# Antibody Fv edits against the putative mRNA interferase YoeB

The target is the putative mRNA interferase YoeB from Rhodanobacteraceae: MARSVKFTDEAWKDYQDWAEDKKTLKKINSLIKDAQRTPNEGLGNPHELSGDLAGFWSRSINKKDRLVYAFDDLCIDVVSCKFHYGDH

The starting Fv, numbered sequentially along each chain: VH: EVQLVQSGAEVKKPGASVKVSCKASGYTFTDQRIHWVRQAPGQGLEWIGYINPHDGKTTYRRKFQGRVTMTADTSTSTVYMELSSLRSEDTAVYYCARAGPPTLKGMPLGYWGQGTLVTVSS VL: DVQVTQSPSSLSASVGDRVTITCRSSQSVPEAFGYNRFSWYLHKPGKAPQLLIYEASNRLSGVPDRFSGSGSGTDFTLTISSLQPEDFATYYCQQRDSYTYTFGQGTKVEIK

Predicted complex (target, then binder):
């Protein structure tokens, strides 16, 4: 049973910023589709974030960029899909 | 529909242990943490800790570290909270709770069990 | 550990009154991805606590619009604009930091 996908305003802006990078956008879409089915395992080395970000999950888009989301039975809430300065 | 159903009331003597159960239904059990919160008579709500049923990892408030143990049984979708070395001040209603849903960012406790009264008396 | 101080501890009010409850955190409430981790709950004897407000100011679906929350940083407020008979209860604020949840000590709202 696939979950709905919701984007925060910032995550949607991130997603749109990838419009001209077809390869990266395809990776992001595959990670979201996999997370909709199995949010805590699967593609992109999913793991729960630590500290102040506990409760959010991360999957690798590439060496630098991450898909960051929370989930329940009904939806995946994407809060970031791009490296943001200060993440490291 | 998410439901958390707890075991019945317990009466214990000081120094004993109590183990309260919380059976979860209506969602994928291993996807969400289960929290425990208690309220002693005349007191406010007190967060005890949580367990992640996915990997069995726990986080306890420092006050309870060493006296509380939480475990999860994925075959029955049930979490247990065991509190040892009971004292009279441990008399309280114990609640299990789950964060949710994700559209409620910040992981507030949106789903609660009915509560289990634990009475510690001589 | 984070301390959350709620005031008043109790108050007496009549139906129709405006009620204001405040919480102060000993540390600023952390924000993750632009949202607040501060919540308000209602608790009646013999019942489980009930989530009212999340992200400091958002009402849970089904919560009447007479309930409103505000605040950021260390200071947070719950307001009931016109108290109804069913609103006599104990109210708790709750801050989440990294891994831990901390409740205020509660505000009992009683009939005058």
């Amino acid at each position: 049973m696939a979950r709905s996908v919701k984007f925060t305003d910032e995550a949607w802006k991130d997603y749109q910023d990838w419009a001209e990078d077809k390869k990266t956008l395809k990776k992001i879409n595959s990670l979201i589709k996999d997370a909709q089915r199995t949010p805590n395992e699967g593609l992109g080395n999913p793991h729960e974030l630590s500290g102040d970000l506990a409760g959010f999950w991360s999957r690798s888009i590439n060496k630098k960029d991450r898909l960051v989301y929370a989930f329940d039975d009904l939806c995946i809430d994407v809060v970031s899909c791009k490296f943001h300065y200060g993440d490291h | 529909e998410v439901q958390l159903v707890q075991s019945g009331a317990e009466v214990k003597k000081p120094g004993a242990s109590v183990k309260v159960s919380c059976k979860a239904s209506g969602y994928t059990f291993t996807d969400q943490r289960i929290h425990w919160v208690r309220q002693a008579p005349g007191q406010g709500l007190e967060w005890i800790g949580y367990i992640n049923p996915h990997d069995g990892k726990t986080t306890y408030r420092r006050k309870f570290q060493g006296r509380v143990t939480m475990t999860a049984d994925t075959s029955t979708s049930t979490v247990y909270m065991e509190l040892s070395s009971l004292r009279s001040e441990d008399t309280a209603v114990y609640y299990c709770a789950r964060a949710g849903p994700p559209t409620l960012k910040g992981m507030p406790l949106g789903y609660w069990g009915q509560g289990t009264l634990v009475t510690v008396s001589s | 550990d984070v301390q959350v101080t709620q005031s008043p501890s109790s108050l007496s009010a009549s139906v129709g009154d405006r009620v204001t409850i405040t919480c102060r955190s000993s540390q600023s409430v952390p924000e993750a991805f632009g949202y607040n981790r501060f919540s308000w709950y209602l608790h009646k004897p013999g019942k489980a606590p009930q989530l009212l407000i999340y992200e400091a100011s958002n009402r849970l679906s089904g919560v009447p619009d007479r309930f409103s929350g505000s605040g950021s940083g260390t200071d947070f407020t719950l307001t009931i604009s016109s108290l109804q008979p069913e609103d006599f209860a104990t109210y708790y604020c709750q801050q989440r930091d990294s891994y831990t949840y901390t409740f205020g000590q509660g505000t009992k709202v009683e009939i005058k």

Every structure and binding effect described here is predicted by computation, and none is measured in a laboratory.

## 1. Light-chain Ala32

What does the larger side chain of p.Ala32Phe do in CDR-L1?

Predicted affinity stays about the same. Alanine touches target Phe56, whereas phenylalanine lies against target Asp52 and Leu53. Elsewhere, heavy-chain Asn52 gains a hydrogen bond to target Glu48. The gains and losses appear to balance, and the starting design remains the baseline.

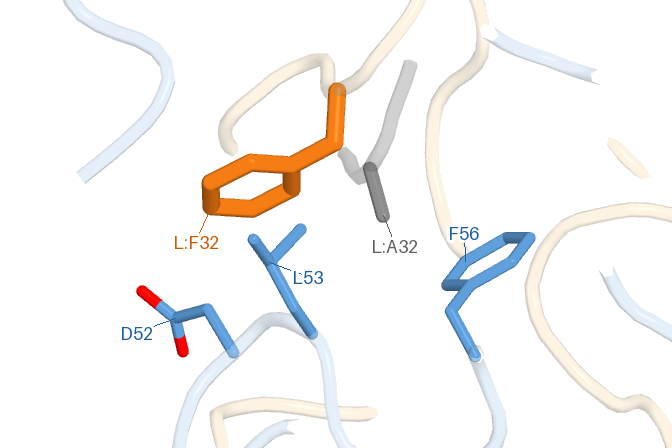
Light-chain p.Ala32Phe, with the old side chain gray, the new one orange, and target Asp52, Leu53 and Phe56 blue. The close-ups each come from a single predicted structure, whose polar contacts are dashed; the description keeps to bonds found in a majority of the models.

## 2. Heavy-chain Tyr27

How does p.Tyr27Glu fare in CDR-H1?

The calculation has no real preference, so the baseline stands. Tyrosine rests against target Asp73, while glutamate finds no lasting partner. Neighbouring hydrogen bonds to target Asp73 and Asn40 disappear, but heavy-chain Arg98 gains a salt bridge to target Asp73, which may compensate.

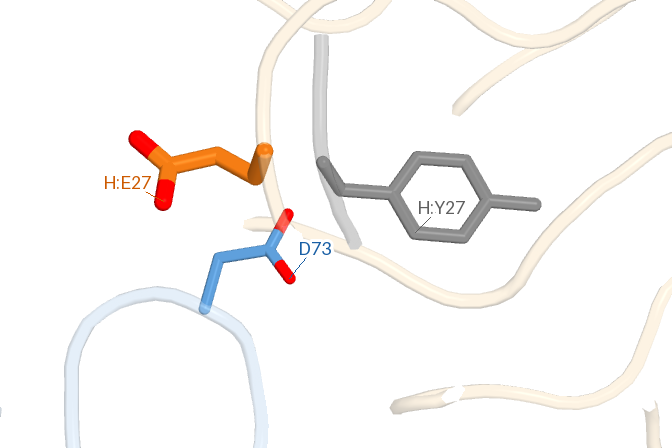
Heavy-chain p.Tyr27Glu with target Asp73.

## 3. Heavy-chain Arg33

What happens when p.Arg33Asn puts a neutral amide in CDR-H1?

The mutant is less likely to bind, by the model. Arginine forms a salt bridge with target Glu48, which the shorter, uncharged asparagine cannot reproduce. That loss is a plausible cause, although the mutant's position on the target is uncertain. Arginine stays.

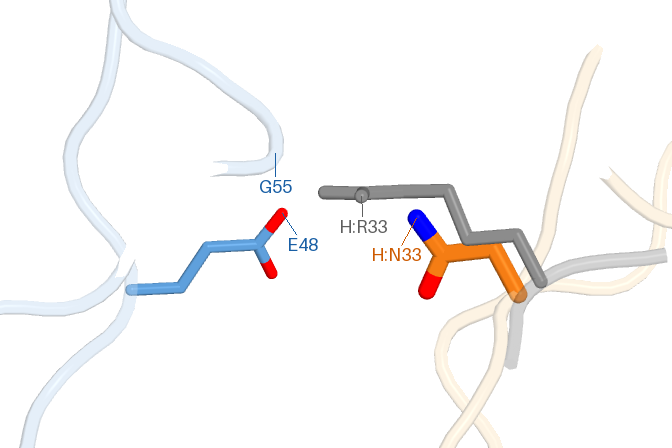
Heavy-chain p.Arg33Asn with target Glu48 and Gly55.

## 4. Light-chain Ser98

What follows when p.Ser98Gly removes a CDR-L3 side chain?

Computed binding goes up, and the mutant becomes the baseline. Serine contacts target Gly51 and hydrogen-bonds to target Asp52, whereas glycine only grazes target Gly51 and Ala54. Although some CDR-H1 hydrogen bonds also vanish, light-chain Tyr99 gains others with target Glu48 and the Leu49 backbone. Glycine's flexibility may let the loop settle more comfortably.

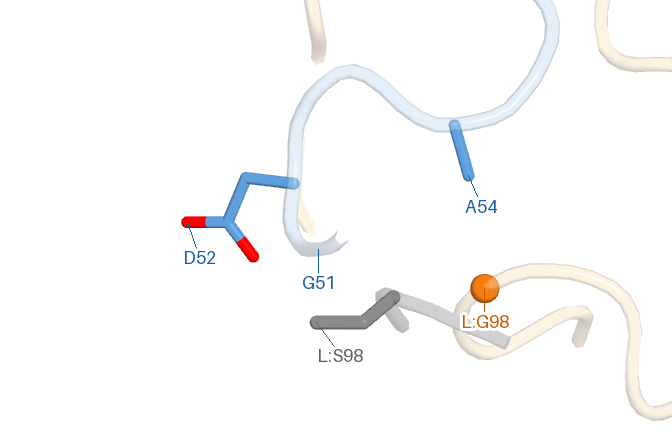
Light-chain p.Ser98Gly with target Gly51, Asp52 and Ala54.

## 5. Light-chain Arg37

How does the interface respond to p.Arg37Leu in CDR-L1?

Predicted affinity is higher, and the edit is carried forward. Both side chains sit against target Asp52, but leucine gives up arginine's hydrogen bond to its backbone. Light-chain Tyr99 loses its new hydrogen bonds, while CDR-H3 adds contacts with target Ala54, Cys75 and Asp77. The smaller residue may allow a better overall fit.

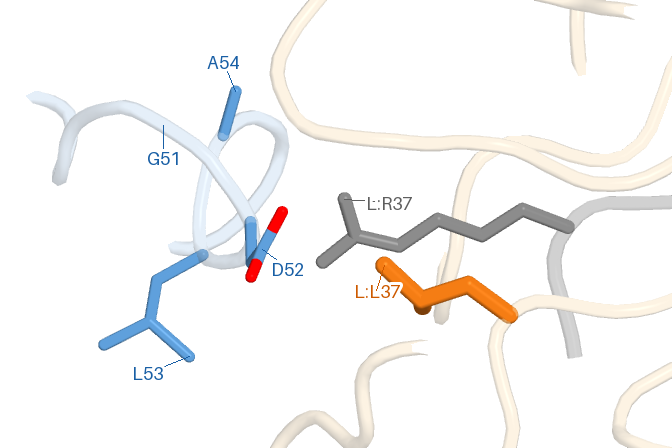
Light-chain p.Arg37Leu with target Gly51, Asp52, Leu53 and Ala54.

## 6. Heavy-chain His54

What is the effect of p.His54Arg in CDR-H2?

Computed binding hardly moves, and the baseline keeps histidine. That residue has no persistent contact with the target, while the longer arginine reaches target Asn40. Touching this neutral loop residue without forming a hydrogen bond apparently adds little.

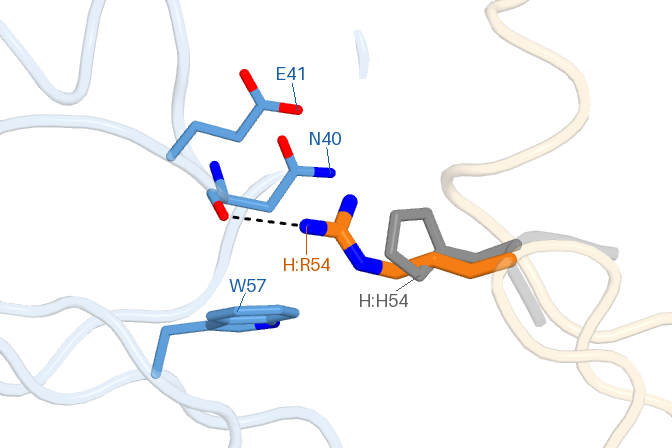
Heavy-chain p.His54Arg with target Asn40, Glu41 and Trp57.

## 7. Heavy-chain Lys105

How does a hydrophobic replacement, p.Lys105Leu, fare in CDR-H3?

The calculation disfavors it, so lysine stays. Lysine lies along target Phe56 and Val79 while its charged tip forms a salt bridge with target Asp77. Leucine preserves only the hydrophobic contacts, which suggests that the charge pair matters.

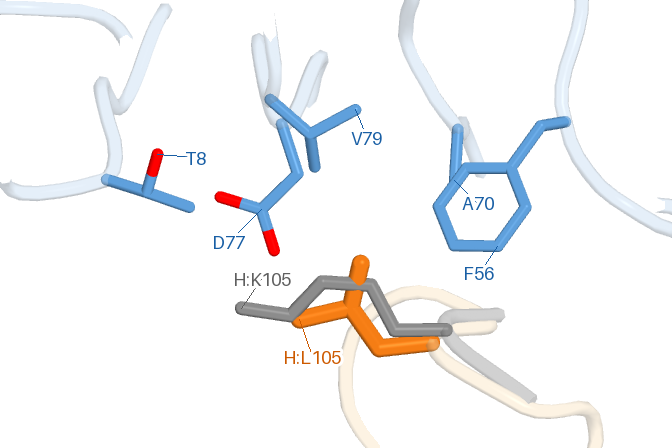
Heavy-chain p.Lys105Leu with target Phe56, Asp77 and Val79.

## 8. Light-chain Tyr99

What happens when p.Tyr99Arg exchanges a CDR-L3 ring for a charge?

Predicted affinity is much lower, and the edit is dropped. Tyrosine covers target Ser50, Gly51 and Ala54 and hydrogen-bonds to the Gly51 backbone, but arginine merely brushes this loop. The heavy chain gains contacts with target Asn40 as its Thr103 loses those with target Cys75 and Asp77. A flat ring probably fits the loop's small residues better than a flexible, charged chain.

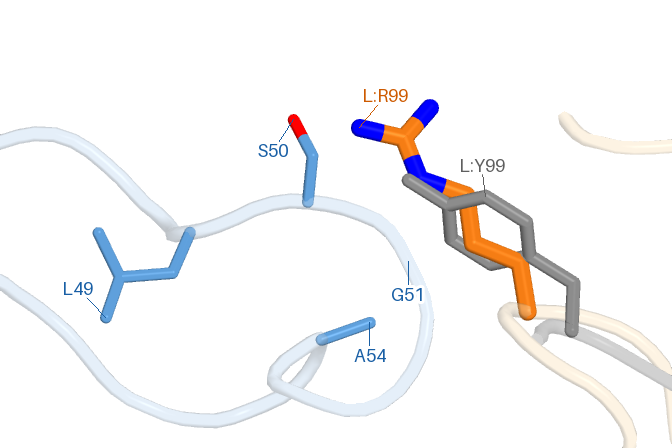
Light-chain p.Tyr99Arg with target Leu49, Ser50, Gly51 and Ala54.

## 9. Heavy-chain Met107

What does the added charge of p.Met107Arg do in CDR-H3?

By the model, this mutant is more likely to bind, and it takes over as the baseline. Methionine touches target Ala54 and Gly55, arginine only Gly55. Heavy-chain Pro102 gains contacts with target Ala70, Phe71 and Asp72, while heavy-chain Thr103 and Leu104 lose some of theirs. Positive charge may suit this aspartate-rich site, though the arginine forms no salt bridge.

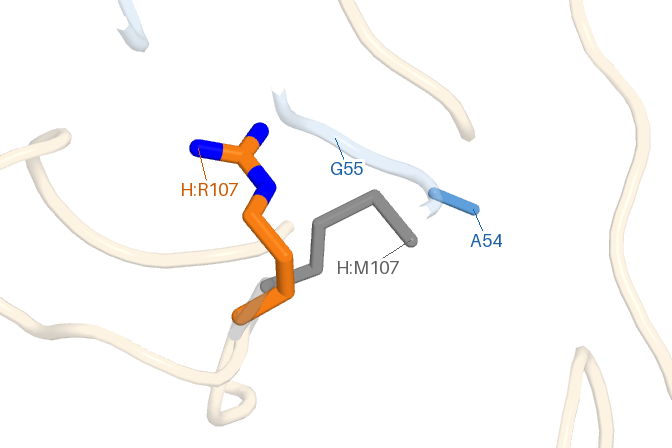
Heavy-chain p.Met107Arg with target Ala54 and Gly55.

## 10. Light-chain Asp97

What comes of neutralizing a CDR-L3 acid with p.Asp97Asn?

Predicted affinity is essentially unchanged, and the baseline holds. The binder's aspartate sits near the negative charge of target Asp52. Asparagine removes that pairing and makes only glancing contact, so the repulsion may have been mild to begin with.

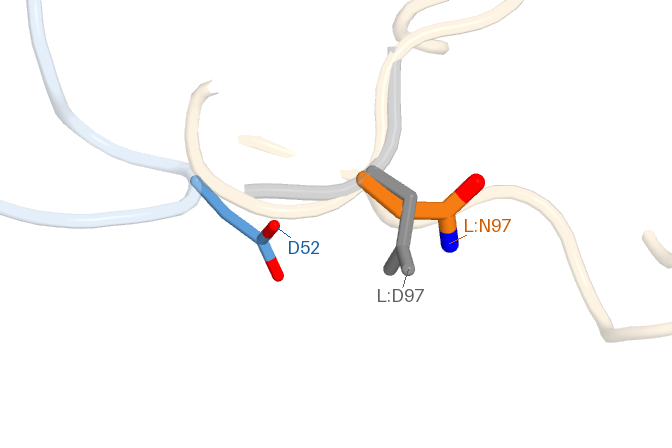
Light-chain p.Asp97Asn with target Asp52.

## 11. Light-chain Arg96

How does p.Arg96Pro fare in the same loop?

Computed binding goes down sharply, so arginine is retained. It donates hydrogen bonds to the backbone of target Gly51 and Asp52. Proline cannot do so, and it also restricts loop shape. Either could contribute, but the model cannot place this mutant reliably.

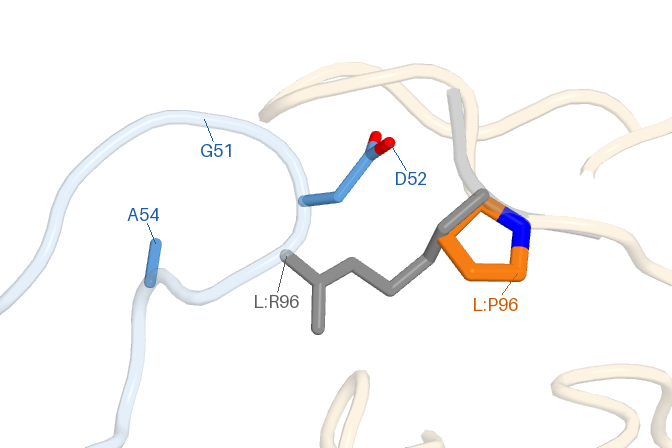
Light-chain p.Arg96Pro laid onto the baseline's pose, with target Gly51, Asp52 and Ala54.

## 12. Light-chain Glu31

What does the charge reversal p.Glu31Lys do in CDR-L1?

It is favored by the calculation and joins the baseline. Neither glutamate nor lysine touches the target consistently, so contacts do not explain the result. Longer-range attraction to the acidic site is one possibility.

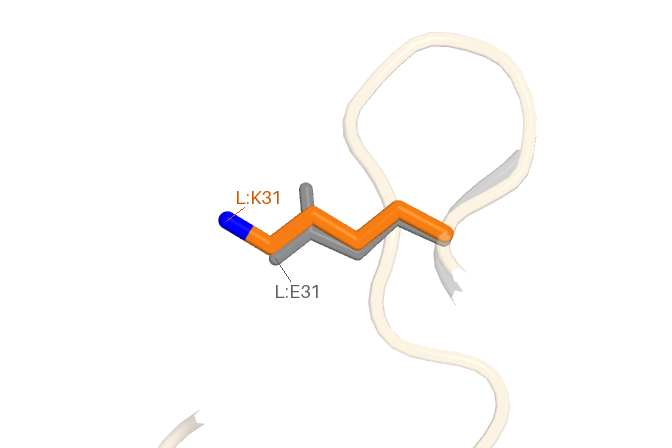
Light-chain p.Glu31Lys, with no target residue close enough to be drawn.

## 13. Heavy-chain Arg107

How does p.Arg107Leu compare with the baseline in CDR-H3?

Its predicted affinity is lower, and arginine stays. Leucine keeps the contact with target Gly55 and adds Ala54, resembling the earlier methionine. Nearby, heavy-chain Pro102 parts from target Cys75 and heavy-chain Lys105 from target Val79, though other contacts form. That both hydrophobic residues trail arginine suggests a role for charge.

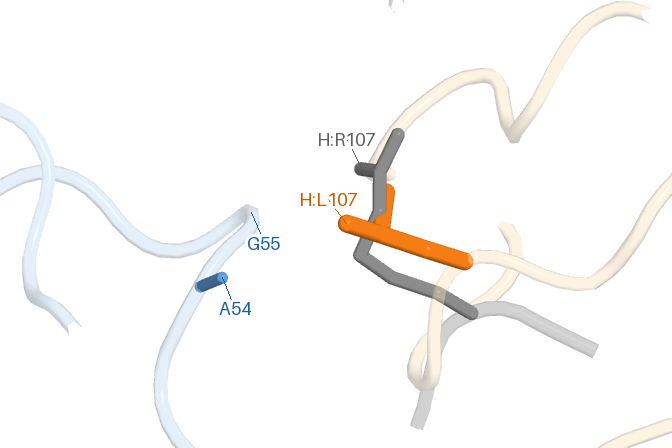
Heavy-chain p.Arg107Leu with target Ala54 and Gly55.

## 14. Heavy-chain Arg107

What about an aromatic ring here, with p.Arg107Tyr?

The calculation strongly disfavors it, leaving the baseline as it is. Tyrosine touches target Gly55 as arginine does, and also hydrogen-bonds to its backbone and reaches target Ala70. However, heavy-chain Pro102 loses target Cys75, and light-chain Arg96 loses its hydrogen bond to target Asp52. Lost charge and rigid bulk may outweigh the local gains.

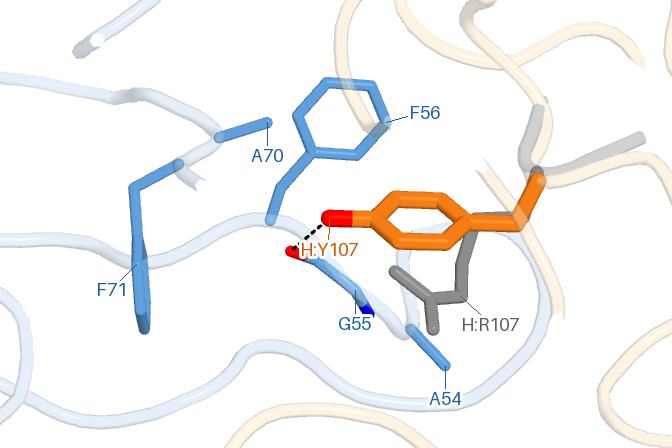
Heavy-chain p.Arg107Tyr with target Ala54, Gly55, Phe56 and Ala70.

## 15. Heavy-chain Arg33

What happens when p.Arg33Phe brings a ring to CDR-H1?

The mutant is far less likely to bind, by the model, and is set aside. Its placement is too uncertain to show new contacts. Like asparagine, phenylalanine cannot replace the salt bridge to target Glu48, and a nonpolar ring may be an even poorer neighbour for that carboxylate.

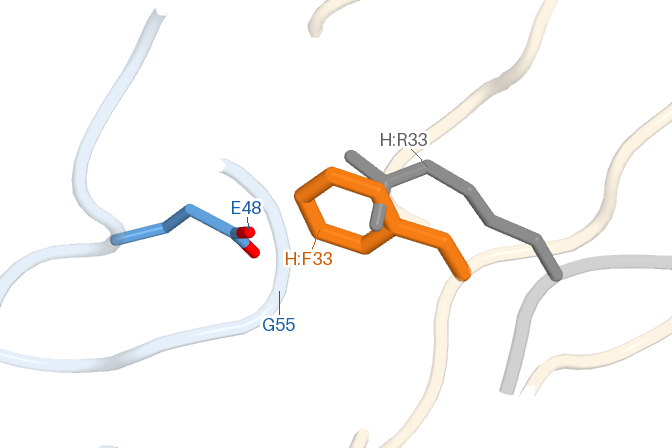
Heavy-chain p.Arg33Phe with target Glu48 and Gly55.

## 16. Light-chain Pro30

How does p.Pro30Arg fare in CDR-L1?

Computed binding goes down steeply, so proline remains. Both residues lie against target Asp52, and arginine adds a salt bridge to it. Yet light-chain Arg96 loses its hydrogen bond to that residue's backbone, and heavy-chain Arg107 leaves target Gly55. Proline may hold a loop shape that matters more than the new charge pair.

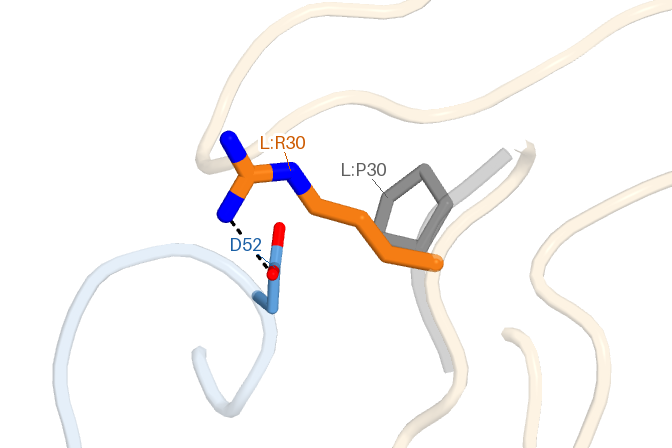
Light-chain p.Pro30Arg with target Asp52.

## The final design and what the predictions favor

The best design in the series carries light-chain p.Glu31Lys, p.Arg37Leu and p.Ser98Gly with heavy-chain p.Met107Arg. Its predicted affinity is much higher than that of the start, and its interface is modelled with confidence.

Final sequence: VH: EVQLVQSGAEVKKPGASVKVSCKASGYTFTDQRIHWVRQAPGQGLEWIGYINPHDGKTTYRRKFQGRVTMTADTSTSTVYMELSSLRSEDTAVYYCARAGPPTLKGRPLGYWGQGTLVTVSS VL: DVQVTQSPSSLSASVGDRVTITCRSSQSVPKAFGYNLFSWYLHKPGKAPQLLIYEASNRLSGVPDRFSGSGSGTDFTLTISSLQPEDFATYYCQQRDGYTYTFGQGTKVEIK

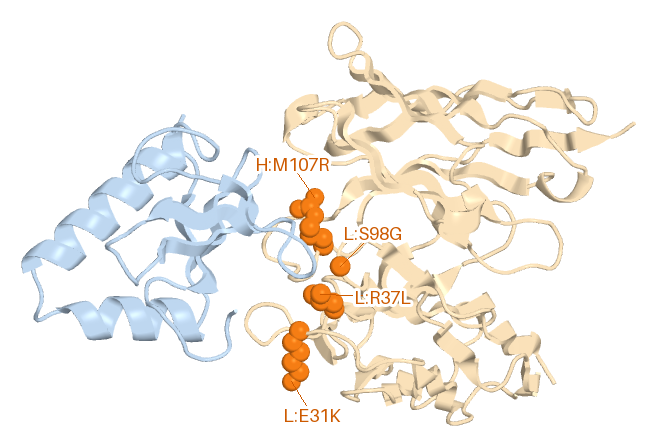
The final complex, with the target pale blue, the binder pale orange and the side chains that differ from the start as orange spheres.

On the heavy chain, the predictions favor basic side chains paired with target acids: Arg33 with target Glu48, and Lys105 with target Asp77. They also prefer arginine at 107 to methionine, leucine or tyrosine.

On the light chain, they favor a close fit around the target loop from Ser50 to Ala54. Tyr99 supplies a ring, Arg96 hydrogen-bonds to the target's backbone, and Pro30, Leu37 and Gly98 adjoin target Asp52. Lysine is preferred to glutamate at light-chain 31, even without direct contact.

Hydrophobic contacts complete the modelled interface. Light-chain Phe33 nestles among target Leu49, Leu53, Phe56, Val68 and Val79, and heavy-chain Pro102 meets target Ala70, Phe71, Asp72 and Cys75, although no mutant tests either position.

The predictions argue against giving up the heavy-chain salt bridges or putting proline at light-chain 96. They also discourage adding positive charge indiscriminately: acidic as this site is, arginine is strongly disfavored in place of light-chain Pro30 or Tyr99.